Nanobody binding to a Corynebacterium DoxX family protein

Target, a DoxX family protein from Corynebacterium: MSSDKARWGLTTLYTVAGFGHFVTPKPFEEIVPTYAPGTARFWNYLSGAGELGTAALLAAPNNKANKYGGLISAALLLAVWPGNFESVRQRLDRPWTEQIGWIARLPLQLPMIHASWKIWKGTTD

Starting nanobody, numbered sequentially along the chain: DVQLVESGGGLVQPGGSLRLSCAASESYPSGYAMAWYRQGPGEQRELVAVIYSDGYTHYADSVKGRFTISRDNAKNMVYLLMSNLRPEDTAVYYCNRHRGEPWGQGTQVTVSS

Predicted complex (target, then binder):
């Protein structure tokens, strides 16, 4: 997959998810790990702003912005991965059909991290 | 800063009913999955019921069909309606974010003839 396809795919993802943090905050508040300091509301809004900022960097008509957008995207995906494991733990009481979906997304972050890293390394000034 | 206050406990006869209330501060996120737990004398704390932000509920097998968890997000309240109470339901009941800590003081429920 070319870096342009990955870049626009990640841009779309972060735009949709980023606005979701502000439009429908409850699902995002629920997934904040119980061990995180502060409130889930704070982390939800901070994450949304970060995702929209990443989307802006990846969408900019500027190779340097795209390059650092890739780096920040990779960092965000790595930083939230432990939280995704916690989200599964919080939902062990839900039906198995939902649990499969939550569990399956854990390894799906690897391709997204890889694509983000390719953008960081493959984008020239 | 997060505060939850449990109330509604008391002494009740077998077969009776109680409604426990959990008041959350205005700053407490309504997106949290909320749960009631209980701890009987000399026992480990056990999950009684969970209500998720989308309204999905889960109950321990020992209380299914007798207890009902609900929430009123406008009032920042979580409720546990306990019906057909049995002596083995005697415990301190705690309200918290599902799998959250620390625990508050709880509210005592005693089922005795």
């Amino acid at each position: 997959m070319s870096s342009d396809k990955a870049r626009w795919g990640l841009t779309t993802l972060y735009t949709v998810a980023g606005f979701g943090h502000f439009v429908t905050p409850k699902p995002f508040e629920e997934i904040v790990p119980t061990y995180a300091p502060g409130t889930a509301r704070f982390w939800n809004y901070l994450s949304g702003a970060g995702e929209l900022g990443t989307a802006a960097l990846l969408a900019a008509p500027n190779n340097k912005a795209n390059k650092y957008g890739g780096l920040i995207s990779a960092a965000l995906l790595l930083a939230v991965w432990p939280g995704n494991f916690e989200s599964v733990r919080q939902r062990l009481d839900r039906p198995w059909t939902e649990q499969i979906g939550w569990i399956a997304r854990l390894p799906l972050q690897l391709p997204m991290i890889h694509a983000s890293w390719k953008i960081w390394k493959g984008t020239t000034d | 800063d997060v505060q939850l206050v449990e109330s509604g406990g008391g002494l009740v006869q077998p077969g009776g009913s109680l409604r426990l209330s959990c008041a959350a501060s205005e700053s407490y996120p309504s997106g949290y999955a909320m749960a009631w737990y209980r701890q009987g004398p000399g026992e480990q704390r056990e999950l009684v019921a969970v209500i998720y932000s989308d309204g999905y509920t889960h109950y321990a097998d020992s209380v299914k069909g007798r207890f009902t968890i609900s929430r009123d997000n406008a009032k920042n309240m979580v409720y546990l309606l306990m019906s057909n109470l049995r002596p083995e339901d005697t415990a301190v009941y705690y309200c918290n974010r599902h799998r959250g800590e620390p625990w508050g003081q709880g509210t005592q429920v005693t089922v005795s003839s």

All structures and binding outcomes here are computed predictions, and none has been measured.

Round 1. A33S, V50R and G100R together give higher predicted affinity, and the variant becomes the working design. In CDR1, Ala33 rests against the target's Glu30, whereas serine makes a backbone hydrogen bond to it. Val50 in CDR2 and Gly100 in CDR3 only graze the target, but the arginines form salt bridges with its Asp93 and Glu86, respectively, although Arg100 also lies near the target's like-charged Arg89. Pairing with these acids plausibly helps, but the pose shifts as well, and no single replacement can take the credit.

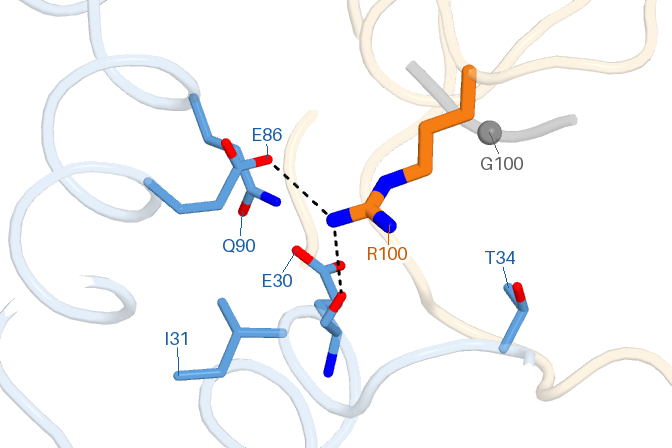
G100R beside the target's Glu30, Thr34 and Glu86, with the old side chain in gray, the new one in orange and target residues in blue. Each close-up shows one of several predicted models, with close polar atoms joined by dashes; only those that persist from model to model count as bonds in the text.

Round 2. S30T and Y32Q, both in CDR1, lower the predicted affinity. Ser30 makes a backbone hydrogen bond to the target's Lys26, while threonine finds no lasting partner. Tyr32 lies against the target's Glu29 and Glu30 and bonds to the Glu29 backbone; glutamine settles against Thr34 instead. The pose shifts and the binder's Ser33 loses its bond to Glu30, suggesting a looser hold on this helix.

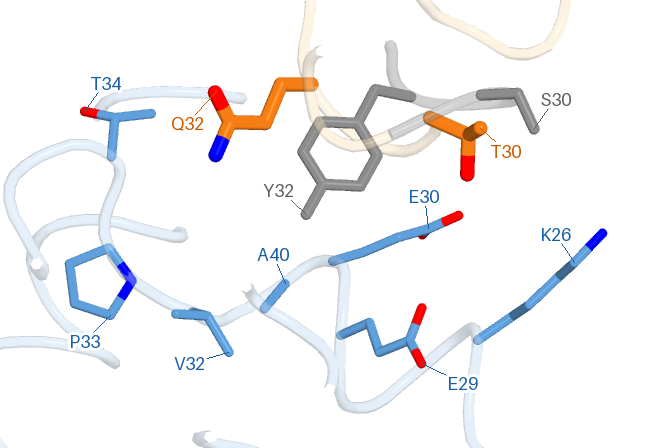
Y32Q and S30T near the target's Lys26, Glu29, Glu30 and Thr34.

Round 3. With S33W and Y52R, predicted affinity is much lower. The variant cannot be placed reliably, so only the old contacts offer clues. Ser33 bonds to the target's Glu30, where tryptophan may be too bulky. Tyr52 in CDR2 bonds to the target's Gln90 backbone and lies against Arg91, Asp93 and Arg94, so an arginine here could meet repulsion.

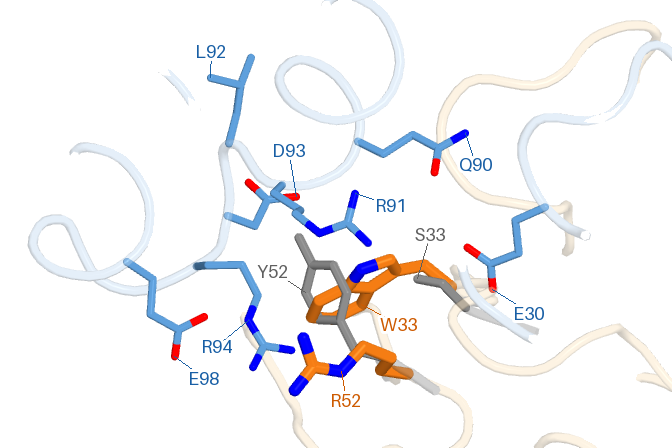
Y52R and S33W overlaid on the earlier pose, near the target's Glu30, Gln90, Arg91 and Arg94.

Round 4. P29S and H58R bring a steep fall in predicted affinity, and no dependable pose emerges. Pro29 has no lasting target contact, though its rigid ring may shape CDR1. His58 in CDR2 rests on the target's Asp93. Arginine might seem a natural partner for that acid, but it removes a flat ring and adds positive charge near the binder's own Arg50.

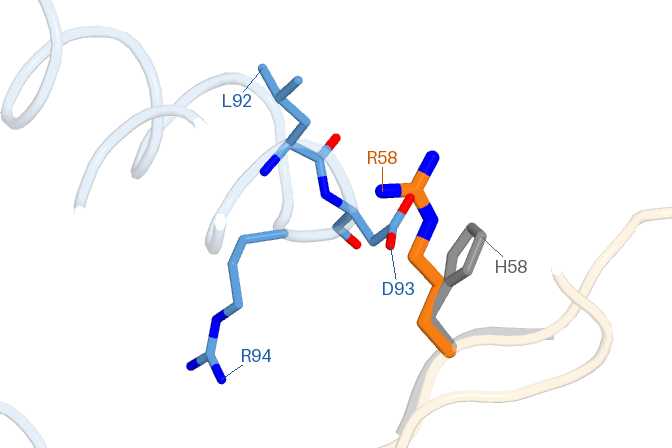
H58R overlaid on the earlier pose, near the target's Leu92, Asp93 and Arg94.

Round 5. S53W, H58Y and R99Y raise the predicted affinity, and all are carried forward. Ser53 in CDR2 only brushes the target's Glu30, whereas tryptophan lies against Lys26 and Pro27, whose hydrocarbon portions suit a broad ring. Tyr58 keeps the histidine's contact with Asp93, and neither Arg99 nor Tyr99 in CDR3 engages the target steadily. Elsewhere, the binder's Tyr32 gains a hydrogen bond to Glu29, and its Arg100 reaches the Val32 backbone and Thr34. The tryptophan is an appealing explanation, but its effect is not isolated.

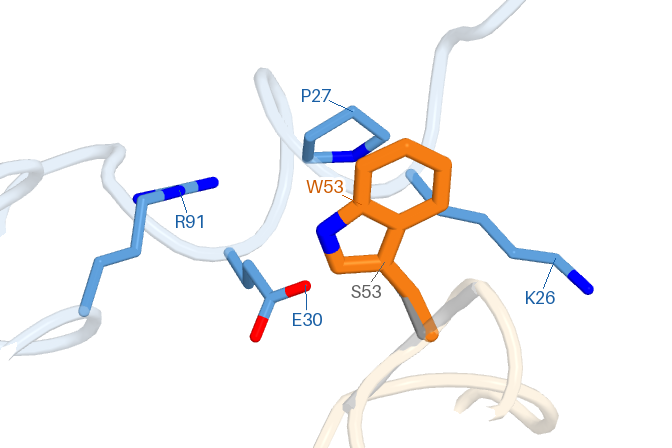
S53W beside the target's Lys26, Pro27, Glu30 and Arg91.

Round 6. Predicted affinity is far lower after R50V, Y58R and H98D, and the binding arrangement becomes uncertain. Valine cannot keep Arg50's salt bridge to the target's Asp93, and Arg58 removes the ring resting on the same acid. His98 in CDR3 makes a backbone hydrogen bond with the target's Arg89 and lies against Gln90; aspartate there would bring negative charge toward Glu30 and Glu86. Any of these could contribute.

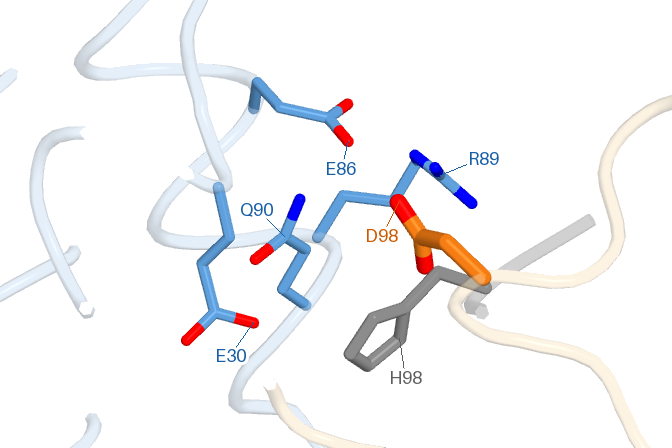
H98D overlaid on the earlier pose, near the target's Glu30, Glu86, Arg89 and Gln90.

Round 7. Y56S and R100K leave predicted affinity much lower, without a reliable pose. Tyr56 in CDR2 covers the target's Arg94 and Pro95, a surface serine is probably too small to span. Arg100 bridges to the target's Glu86, lies against Thr34 and bonds to the backbone of Glu30 and Val32. Lysine keeps the charge but lacks the branched guanidinium group that can serve several acceptors at once.

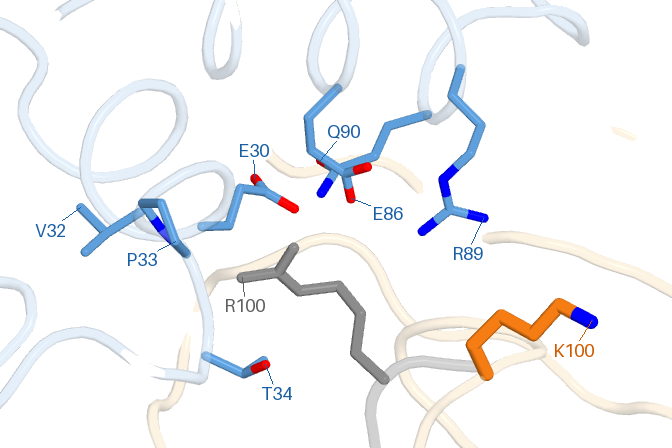
R100K overlaid on the earlier pose, near the target's Glu30, Val32, Thr34 and Glu86.

Round 8. The pair W53S and Y58K sharply lowers predicted affinity. The variant has no trustworthy placement, having given up the rings that lie on the target's Lys26 and Pro27 and on Asp93. Earlier working designs tolerate Ser53, which casts some suspicion on Lys58. As with arginine at that position, a positive charge may be a poor substitute for a ring.

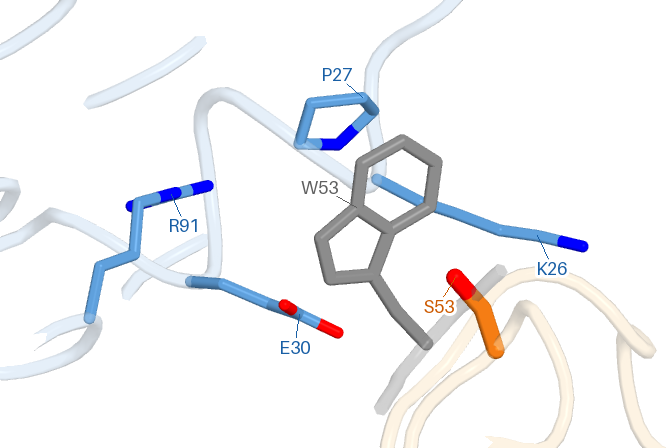
W53S beside the target's Lys26, Pro27, Glu30 and Arg91.

Round 9. With S30A and M34R in CDR1, predicted affinity is higher, and both join the working design. Residue 30 only grazes the target's Lys26 as either serine or alanine, and residue 34 has no lasting target contact before or after. The contacts do not explain the gain.

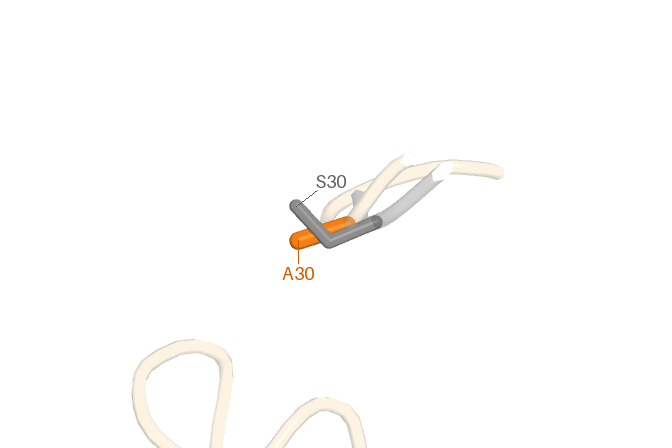
S30A, with no target residue close enough to be drawn.

Round 10. A30S and D54F make predicted affinity much lower and leave the pose unresolved. Ala30 is peripheral, and serine there is compatible with earlier working designs. Asp54 in CDR2 forms a salt bridge with the target's Arg94, which phenylalanine cannot reproduce. That loss is the likelier cause, though it is not tested alone.

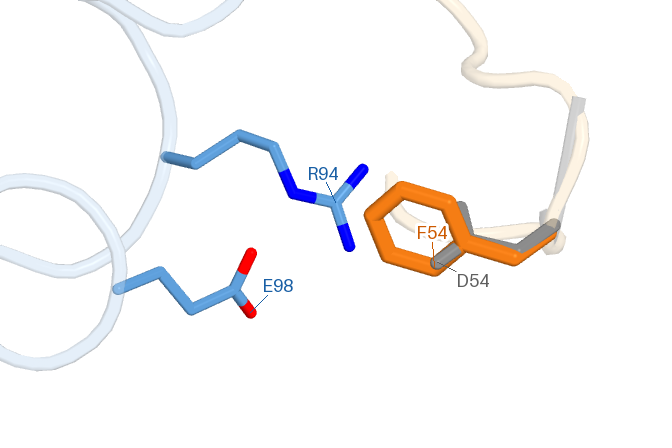
D54F overlaid on the earlier pose, near the target's Arg94 and Glu98.

Round 11. R50V, W53S and Y58D produce a large drop in predicted affinity, again with no dependable placement. The binder gives up its salt bridge to the target's Asp93 and its ring against Lys26 and Pro27. Aspartate at position 58 also replaces the ring on Asp93 with a like charge, which would be expected to repel it.

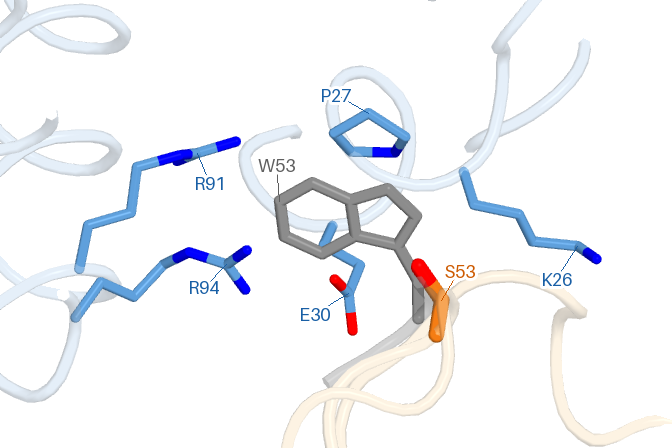
W53S overlaid on the earlier pose, near the target's Lys26, Pro27 and Glu30.

Round 12. For Y32N, S33T and R97K, predicted affinity is far lower. Tyr32 spreads across the target's Lys26, Glu29 and Glu30 and bonds to Glu29, while asparagine offers only a hydrogen bond to Lys26. Thr33 preserves serine's bonds to Glu30. In CDR3, Lys97 still touches Glu30 but loses arginine's hydrogen bond to its backbone. The changed contacts point toward positions 32 and 97 more than 33.

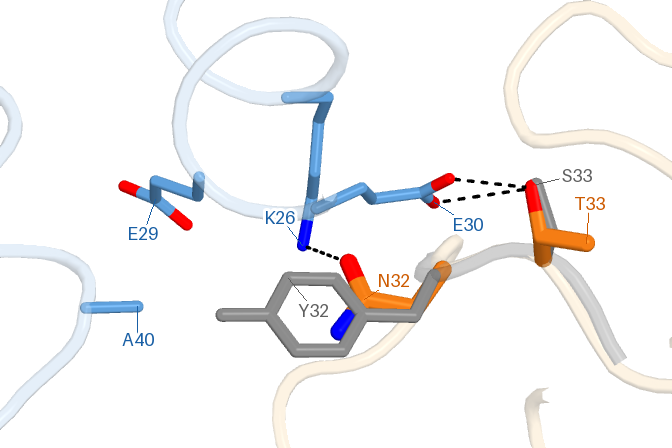
Y32N and S33T near the target's Lys26, Glu29 and Glu30.

Round 13. G31Q, Y56H and R100K greatly lower predicted affinity, and no convincing pose is found. Gly31 scarcely meets the target's Lys26, but may give CDR1 useful backbone freedom. Histidine offers a smaller ring than Tyr56 for the target's Arg94 and Pro95. Lysine again displaces Arg100, which by now also lies against the target's Ile31. As in round 7, positions 56 and 100 change together, so their effects cannot be separated.

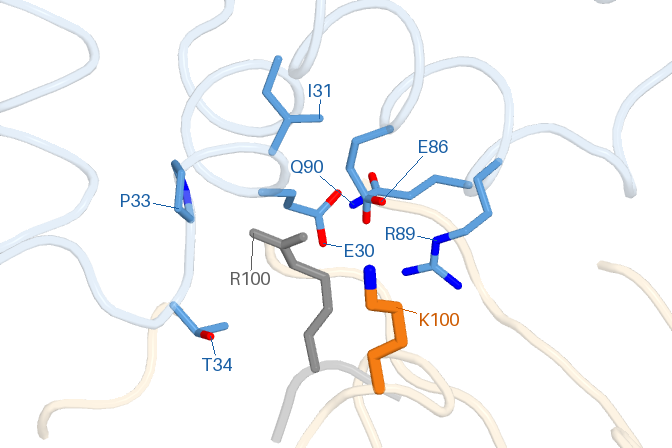
R100K overlaid on the earlier pose, near the target's Glu30, Ile31, Thr34 and Glu86.

Round 14. Y56S with R100D gives much lower predicted affinity. Ser56 loses the tyrosine's hold on the target's Arg94 and Pro95. Asp100 forms a salt bridge with the target's Arg89, but now faces a like charge in Glu86 and lacks arginine's bonds to the target backbone. The pose shifts, and the binder's Tyr52 leaves Gln90. The new ion pair evidently does not make up for these losses.

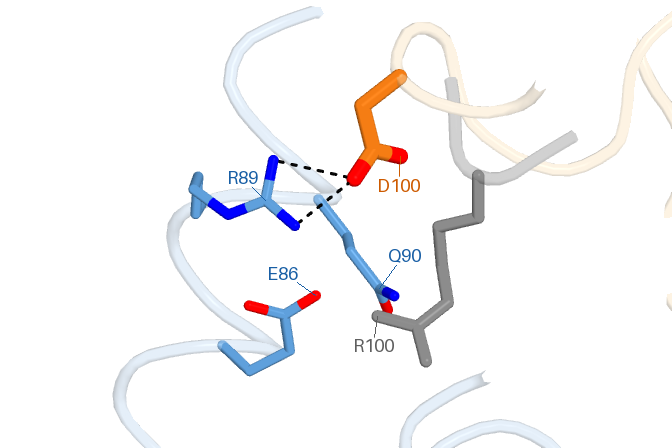
R100D near the target's Glu86, Arg89 and Gln90, with the old binder overlaid on the new pose.

Round 15. After G31R and S33G, predicted affinity is far lower and the variant has no reliable placement. Arginine at 31 would put bulk and positive charge near the target's Lys26. Glycine at 33 removes the hydroxyl that bonds to the target's Glu30. Either could unsettle CDR1.

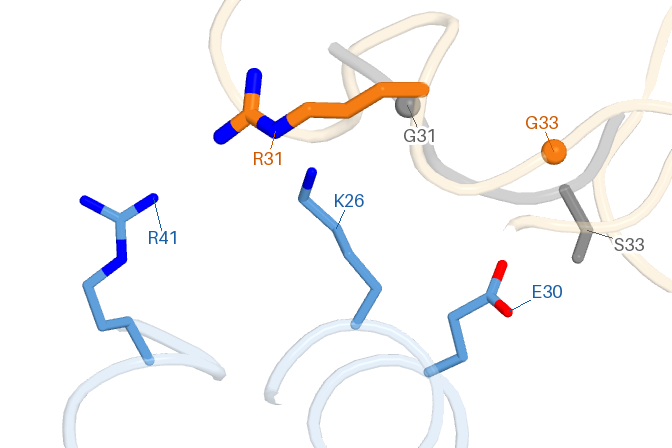
S33G and G31R overlaid on the earlier pose, near the target's Lys26, Glu30 and Arg41.

Round 16. R50G, Y56N and Y58N, all in CDR2, lower predicted affinity by a wide margin. Gly50 loses the salt bridge to the target's Asp93, and Asn56 only brushes Arg94 where tyrosine covers both it and Pro95. Asn58 exchanges ring contact with Asp93 for a hydrogen bond to its backbone, while the binder's Tyr52 loses Gln90. Small polar groups appear to be a poor trade for the charge and rings they replace.

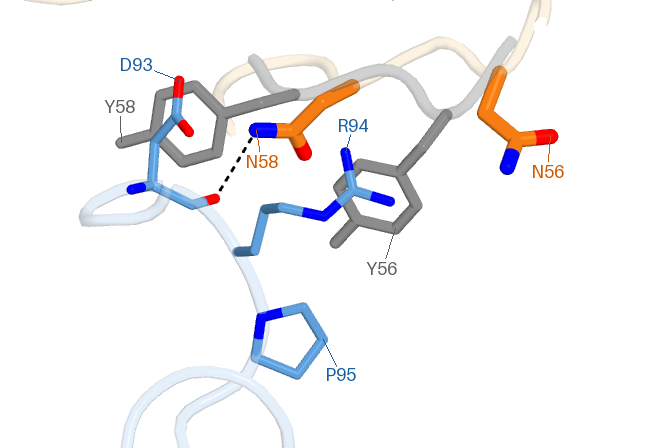
Y56N and Y58N beside the target's Asp93, Arg94 and Pro95.

The best design is the working design from round 9, which carries S30A, A33S, M34R, V50R, S53W, H58Y, R99Y and G100R. Its predicted affinity is far higher than that of the starting nanobody, and its interface is modelled with confidence.

Final sequence: DVQLVESGGGLVQPGGSLRLSCAASESYPAGYSRAWYRQGPGEQRELVARIYWDGYTYYADSVKGRFTISRDNAKNMVYLLMSNLRPEDTAVYYCNRHYREPWGQGTQVTVSS

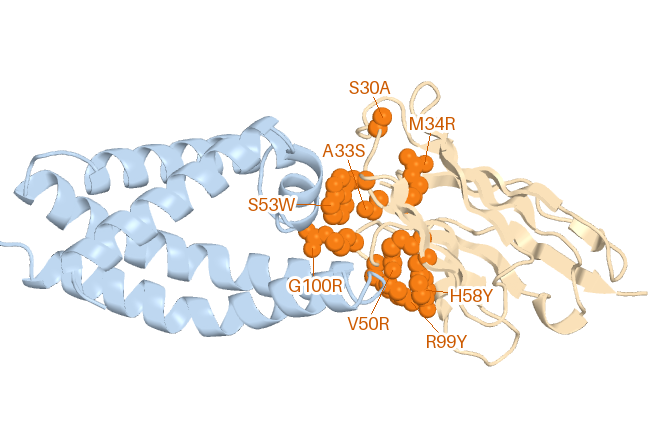
The final complex, with the target in pale blue, the binder in pale orange and side chains that differ from the start as orange spheres.

The predictions favor a binder that holds two regions of this target. Along the stretch from Lys26 to Thr34, they favor broad aromatic side chains at binder positions 32 and 53, a small hydroxyl group at 33 for Glu30, and arginines at 97 and 100 that bond to the target backbone. The binder's Arg100 also links this stretch to the second region, which runs from Glu86 to Pro95. There the predictions favor complementary charges, with the binder's Arg100 facing Glu86, Arg50 facing Asp93 and Asp54 facing Arg94. Rings complete the fit: Tyr52 and His98 against the target's Gln90, Tyr56 over Arg94 and Pro95, and Tyr58 on Asp93.

The predictions disfavor variants that trade these rings for small or charged side chains, put lysine in place of the arginines at 97 or 100, give up the salt bridges, or add bulk at 31 or 33. Because every round combines replacements, each preference is an inference from contacts and recurring patterns.